# Interface mutations in a nanobody designed against the RimM PRC barrel

The starting design is a 116-residue nanobody (VHH) that meets its target with both CDR and framework residues. The target is the PRC barrel domain of ribosome maturation factor RimM from Lactobacillus johnsonii.

Target sequence: EGSYYFKDILNCPVYDAETGEKLGVLENIETPGANDIWEIKPEKGKSFWIPNIESVVKKVDLANKRIEVTLLEGL

Starting nanobody: EVKLVESGGGLVQPGGSLRLSCAASGSISNFYLMGWYRQTPGKQRDLVADILSDGSTYYGDSVKGRFTISRDNTKNTVYLQMNSLKPEDTAVYYCYGLTFAGGLYWGQGTQVTVSS

Numbering is sequential along each chain and follows no antibody scheme. In CDR3, L98 lies against target W49, I50 and P51, L104 against I37 and W49, and Y96 against P32, G33 and I37, while G102 makes a backbone-to-backbone hydrogen bond with W49. In CDR1, Y32 covers target P51, I53 and L72. In CDR2, D50 meets target G33 and A34 and hydrogen-bonds to A34 and N35. Framework residues Y37, L47 and W106 together contact target E30 and P32 to A34, and R45 forms a salt bridge with E30.

All structures and binding outcomes here are computer predictions rather than measurements. Mutations are always in the nanobody.

## Trial 1: L98E

L98E is predicted to impair binding relative to the starting design. Leucine rests on target W49, I50 and P51, whereas the variant cannot be placed reliably. Burying a carboxylate on this nonpolar patch is probably costly.

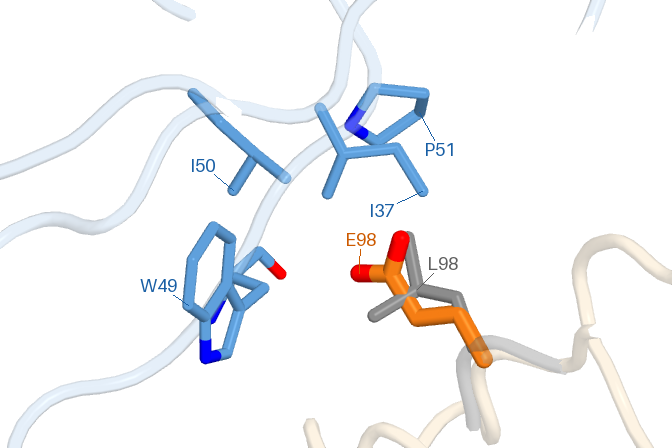
L98E overlaid on the earlier pose near target I37, W49, I50 and P51, with the old side chain gray, the new one orange and target residues blue. Throughout, dashed lines are the polar contacts of just the one model drawn; the description keeps to bonds found in a majority of the models.

## Trial 2: G102N

G102N ranks lower than the starting design. Glycine bonds to the backbone of target W49, and with asparagine no dependable binding mode emerges. So close an approach may leave little room for a side chain.

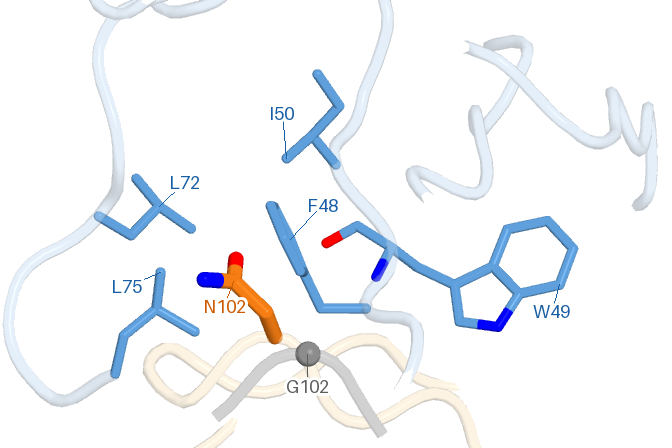
G102N beside target F48, W49 and I50.

## Trial 3: Y32R

Y32R leaves predicted affinity about level and is not kept. Arginine retains target P51 but exchanges I53 and L72 for V56. Nanobody Y96 gains a hydrogen bond to the target G33 backbone and L98 reaches target I37, while W106 loses target E30. These gains and losses plausibly cancel.

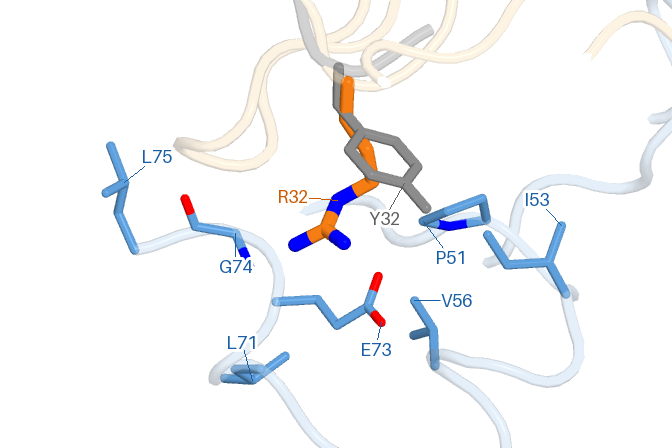
Y32R near target P51, I53 and V56.

## Trial 4: Y58V+A101L

With Y58V+A101L, predicted affinity rises sharply, and this variant becomes the current lead. In CDR2, Y58 only grazes target A34 and N35, whereas valine settles against A34. In CDR3, A101 brushes target F48, whereas the longer leucine rests on G74.

Nanobody L98 also gains target I37 and L104 gains target E30, although D50 loses its packing against target A34 and its hydrogen bonds to N35. Closer nonpolar packing may outweigh those losses, but neither mutation can be credited alone.

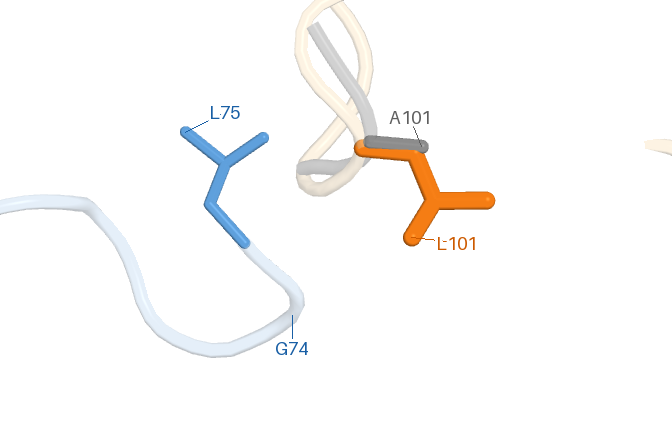
A101L beside target G74 and L75.

## Trial 5: G102A

G102A is predicted to bind far worse than the current lead. The model no longer settles on a pose, leaving the backbone bond to target W49 unsupported. Even a methyl group seems too much, either for lack of space or because the loop needs glycine's backbone freedom.

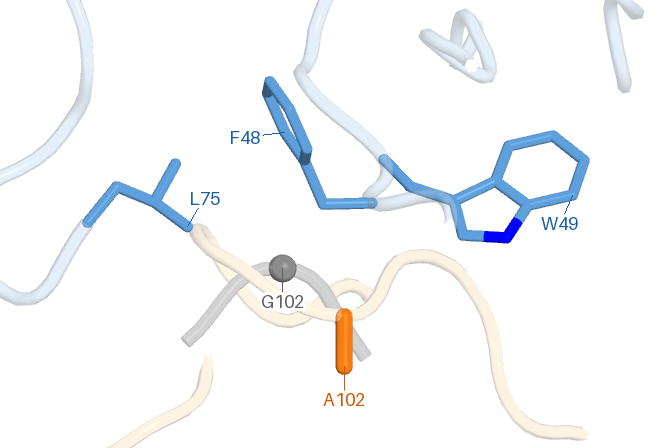
G102A overlaid on the earlier pose near target F48, W49 and L75.

## Trial 6: G102V

G102V is predicted to destabilize the complex greatly. A β-branched side chain replaces the glycine that pairs with target W49, and the placement becomes uncertain. The constraint suggested by alanine and asparagine probably applies again.

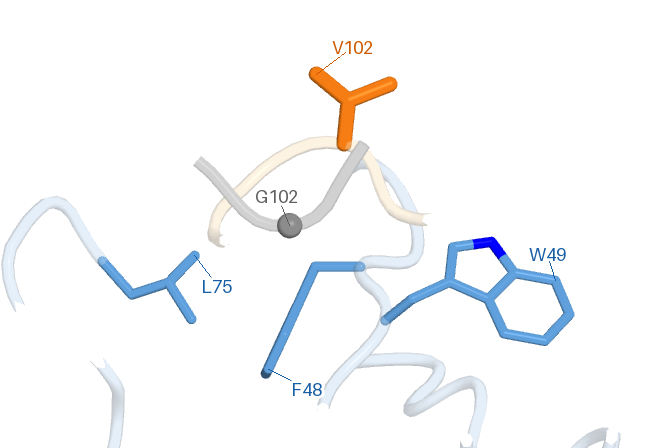
G102V overlaid on the earlier pose near target F48, W49 and L75.

## Trial 7: L104F

L104F ranks far below the current lead. Phenylalanine keeps leucine's contacts with target E30, I37 and W49 and adds P32. However, nanobody L98 loses target I37 and W106 loses target E30, suggesting that the ring gains its contact by crowding its neighbors.

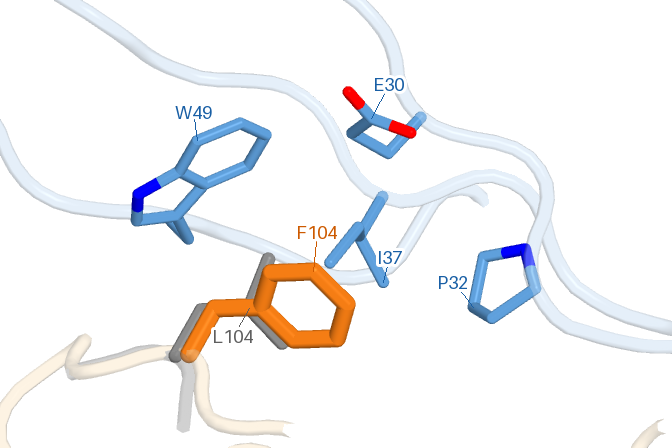
L104F among target E30, P32, I37 and W49.

## Trial 8: Y96F

Y96F makes predicted affinity fall steeply. Tyrosine lies against target P32 in the current lead, and removing just its hydroxyl leaves no reliable pose. The hydroxyl appears important, but the lead's contacts do not explain why.

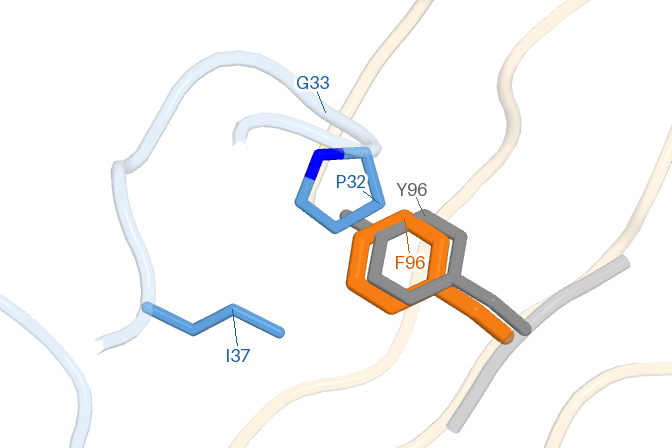
Y96F near target P32, G33 and I37.

## Trial 9: Y32V+L104P

Y32V+L104P is predicted to impair binding severely. The original residues cover two target patches, P51, I53 and L72 for tyrosine and E30, I37 and W49 for leucine, and the variant finds no convincing fit. Valine may be too short, or proline may distort CDR3, but their effects cannot be separated.

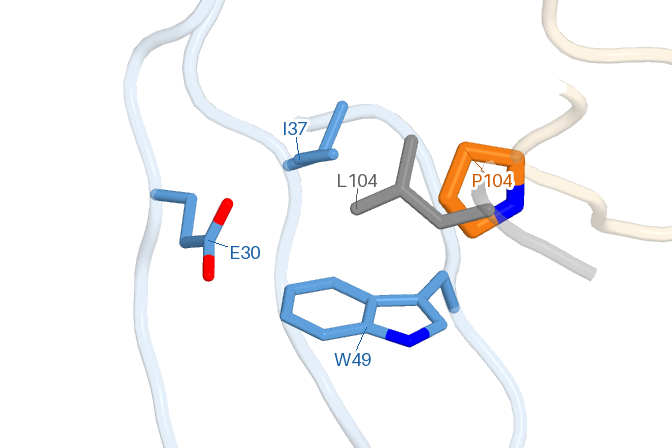
L104P near target E30, I37 and W49.

## Trial 10: L33I

L33I is predicted to improve binding and joins Y58V+A101L in the current lead. This CDR1 leucine makes only glancing contact with target I37, and isoleucine skims both I37 and P51. The different branching may refine local packing, though such light contacts explain little.

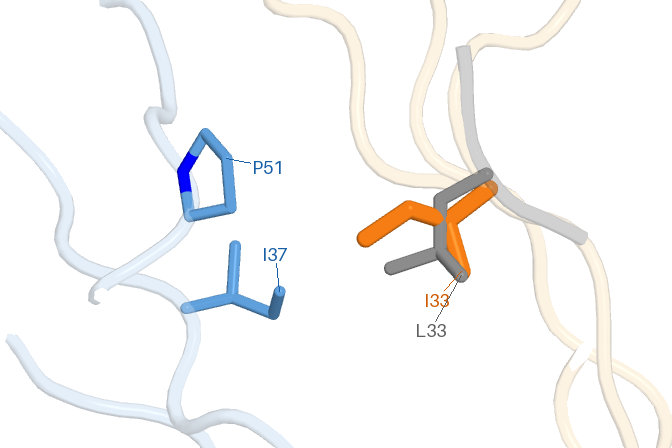
L33I beside target I37 and P51.

## Trial 11: Y32F

Y32F is predicted to stabilize the complex and is carried forward. Phenylalanine covers the same target residues as tyrosine: P51, I53 and L72. This nonpolar patch plausibly prefers a ring without a hydroxyl that needs water or a bonding partner.

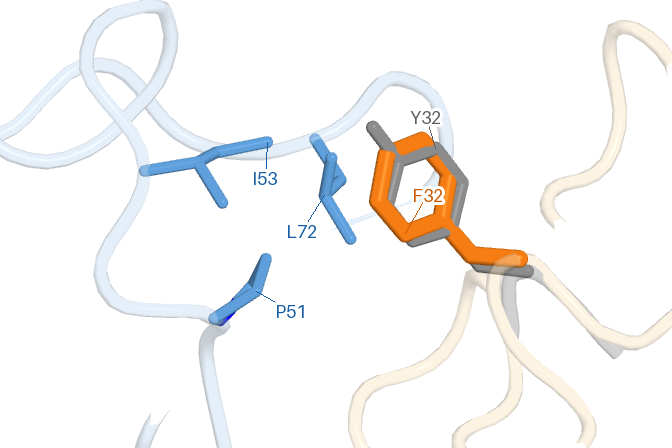
Y32F against target P51, I53 and L72.

## Trial 12: G102T+L104F

G102T+L104F ranks far lower than the current lead. Glycine's bond to target W49 and leucine's contacts with E30, I37 and W49 give way to an uncertain pose. L104F is unfavorable alone in an earlier lead, as are other replacements of G102, so both may contribute.

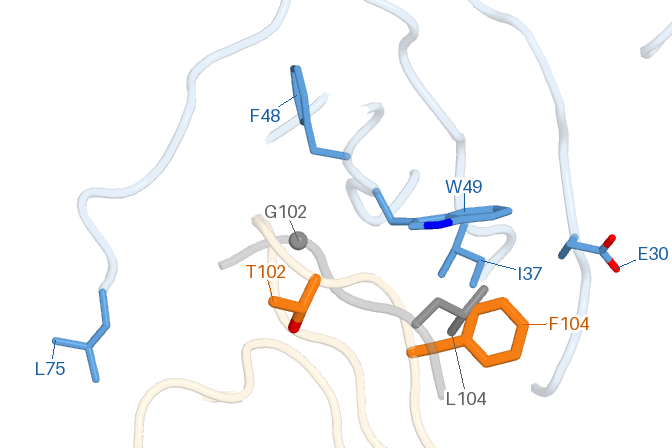
G102T+L104F near target E30, I37, F48 and W49.

## Trial 13: L98R

L98R is predicted to bind much worse. Leucine now sits against target I37, W49 and P51, and the arginine variant has no well-defined placement. Together with L98E, this suggests that the patch tolerates neither charge.

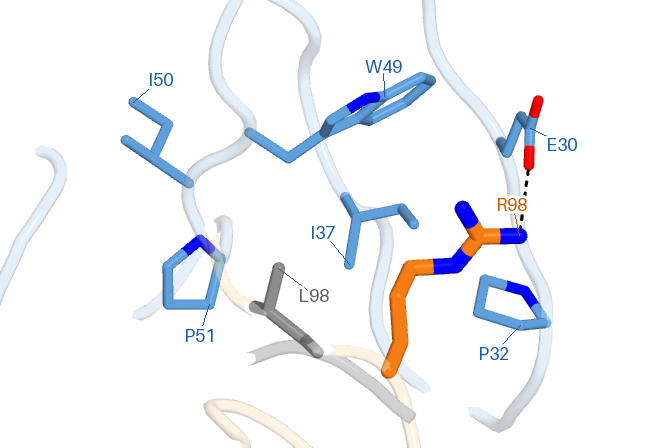
L98R near target I37, W49, I50 and P51.

## Trial 14: L104W

With L104W, predicted affinity falls sharply. Like phenylalanine, tryptophan adds target P32 to the contacts with E30, I37 and W49. Nanobody L98 again loses target I37, and W106 now loses both target E30 and P32, strengthening the inference that bulk here displaces neighbors.

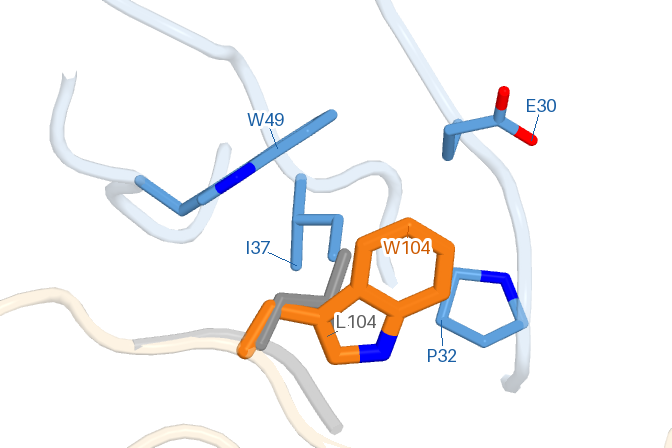
L104W among target E30, P32, I37 and W49.

## Trial 15: Y96R+F100M

Y96R+F100M is predicted to destabilize the complex strongly. In the current lead, Y96 lies on target P32 and G33, while F100 only skims target L72 to L75. The variant cannot be positioned with confidence. Losing the more closely engaged tyrosine is the likelier cause, but F100M is not tested alone.

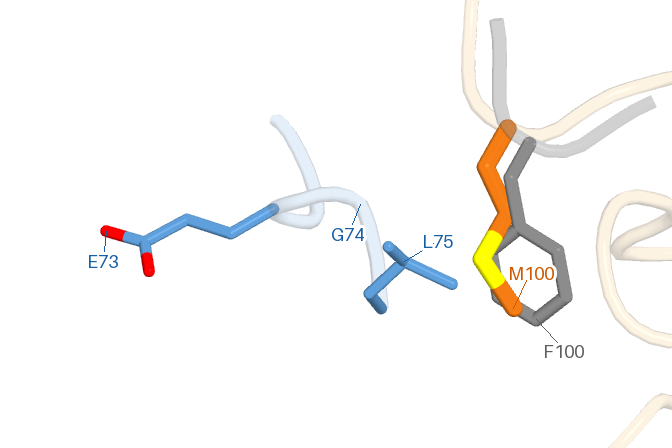
F100M beside target E73, G74 and L75.

## Trial 16: Y96Q

Y96Q ranks far below the current lead. Glutamine can form hydrogen bonds but has no ring to lay over target P32 and G33, and no trustworthy pose results. Polarity alone appears insufficient.

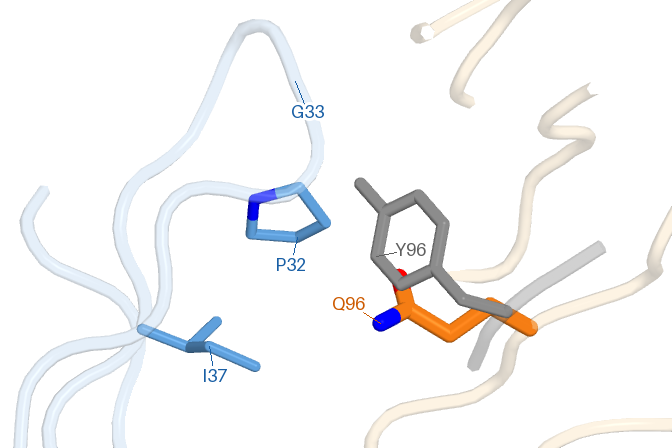
Y96Q near target P32, G33 and I37.

## Trial 17: L101M

L101M is predicted to bind about equally well, so the current lead keeps leucine. Both side chains rest on target G74, which suggests that this site accepts either of these similarly sized nonpolar groups.

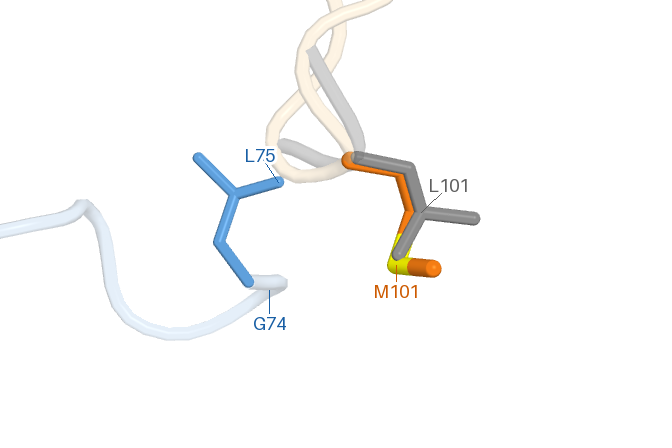
L101M beside target G74 and L75.

## Trial 18: Y96S

Y96S is predicted to impair binding greatly. Tyrosine's contacts with target P32 and G33 give way to an unresolved binding mode. Serine has a hydroxyl, but is probably too short to position it as tyrosine does or to fill the ring's space.

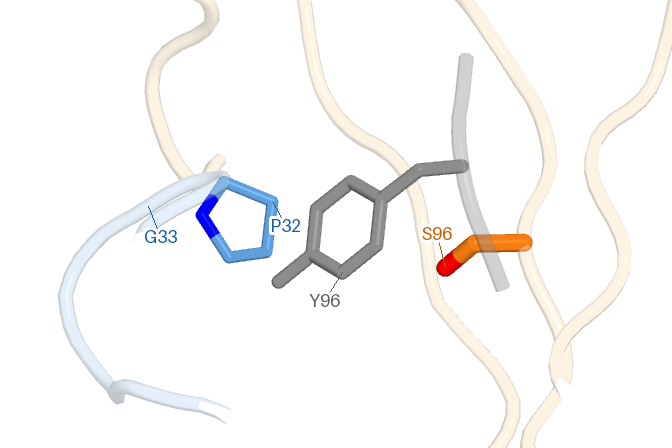
Y96S near target P32 and G33.

## The resulting design

The best design carries Y32F+L33I+Y58V+A101L. It ranks far higher than the starting nanobody, and its interface is predicted with moderate confidence.

Final nanobody: EVKLVESGGGLVQPGGSLRLSCAASGSISNFFIMGWYRQTPGKQRDLVADILSDGSTVYGDSVKGRFTISRDNTKNTVYLQMNSLKPEDTAVYYCYGLTFLGGLYWGQGTQVTVSS

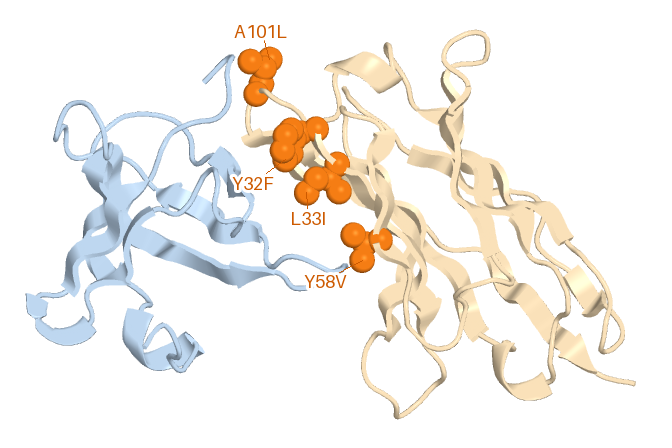
The final complex, with the target pale blue, the nanobody pale orange and the side chains that differ from the start as orange spheres.

## What this target favors

The predictions favor a closely fitted, largely nonpolar CDR3 over target P32, I37, W49 and P51. Four nanobody positions carry this core: tyrosine at 96, with both ring and hydroxyl; uncharged leucine at 98; glycine at 102, for the backbone bond to target W49; and leucine rather than an aromatic at 104. Nanobody Y37, L47 and W106, the R45 salt bridge and the D50 hydrogen bond to target A34 also remain in the interface, though no trial varies them.

The predicted gains come from around this core: phenylalanine at 32 over target P51, I53 and L72, isoleucine at 33, and valine at 58 combined with leucine at 101, where methionine serves about as well. The predictions argue against charge at 98, a side chain at 102, large rings at 104 and replacement of Y96. They also disfavor an added contact that costs neighboring residues theirs.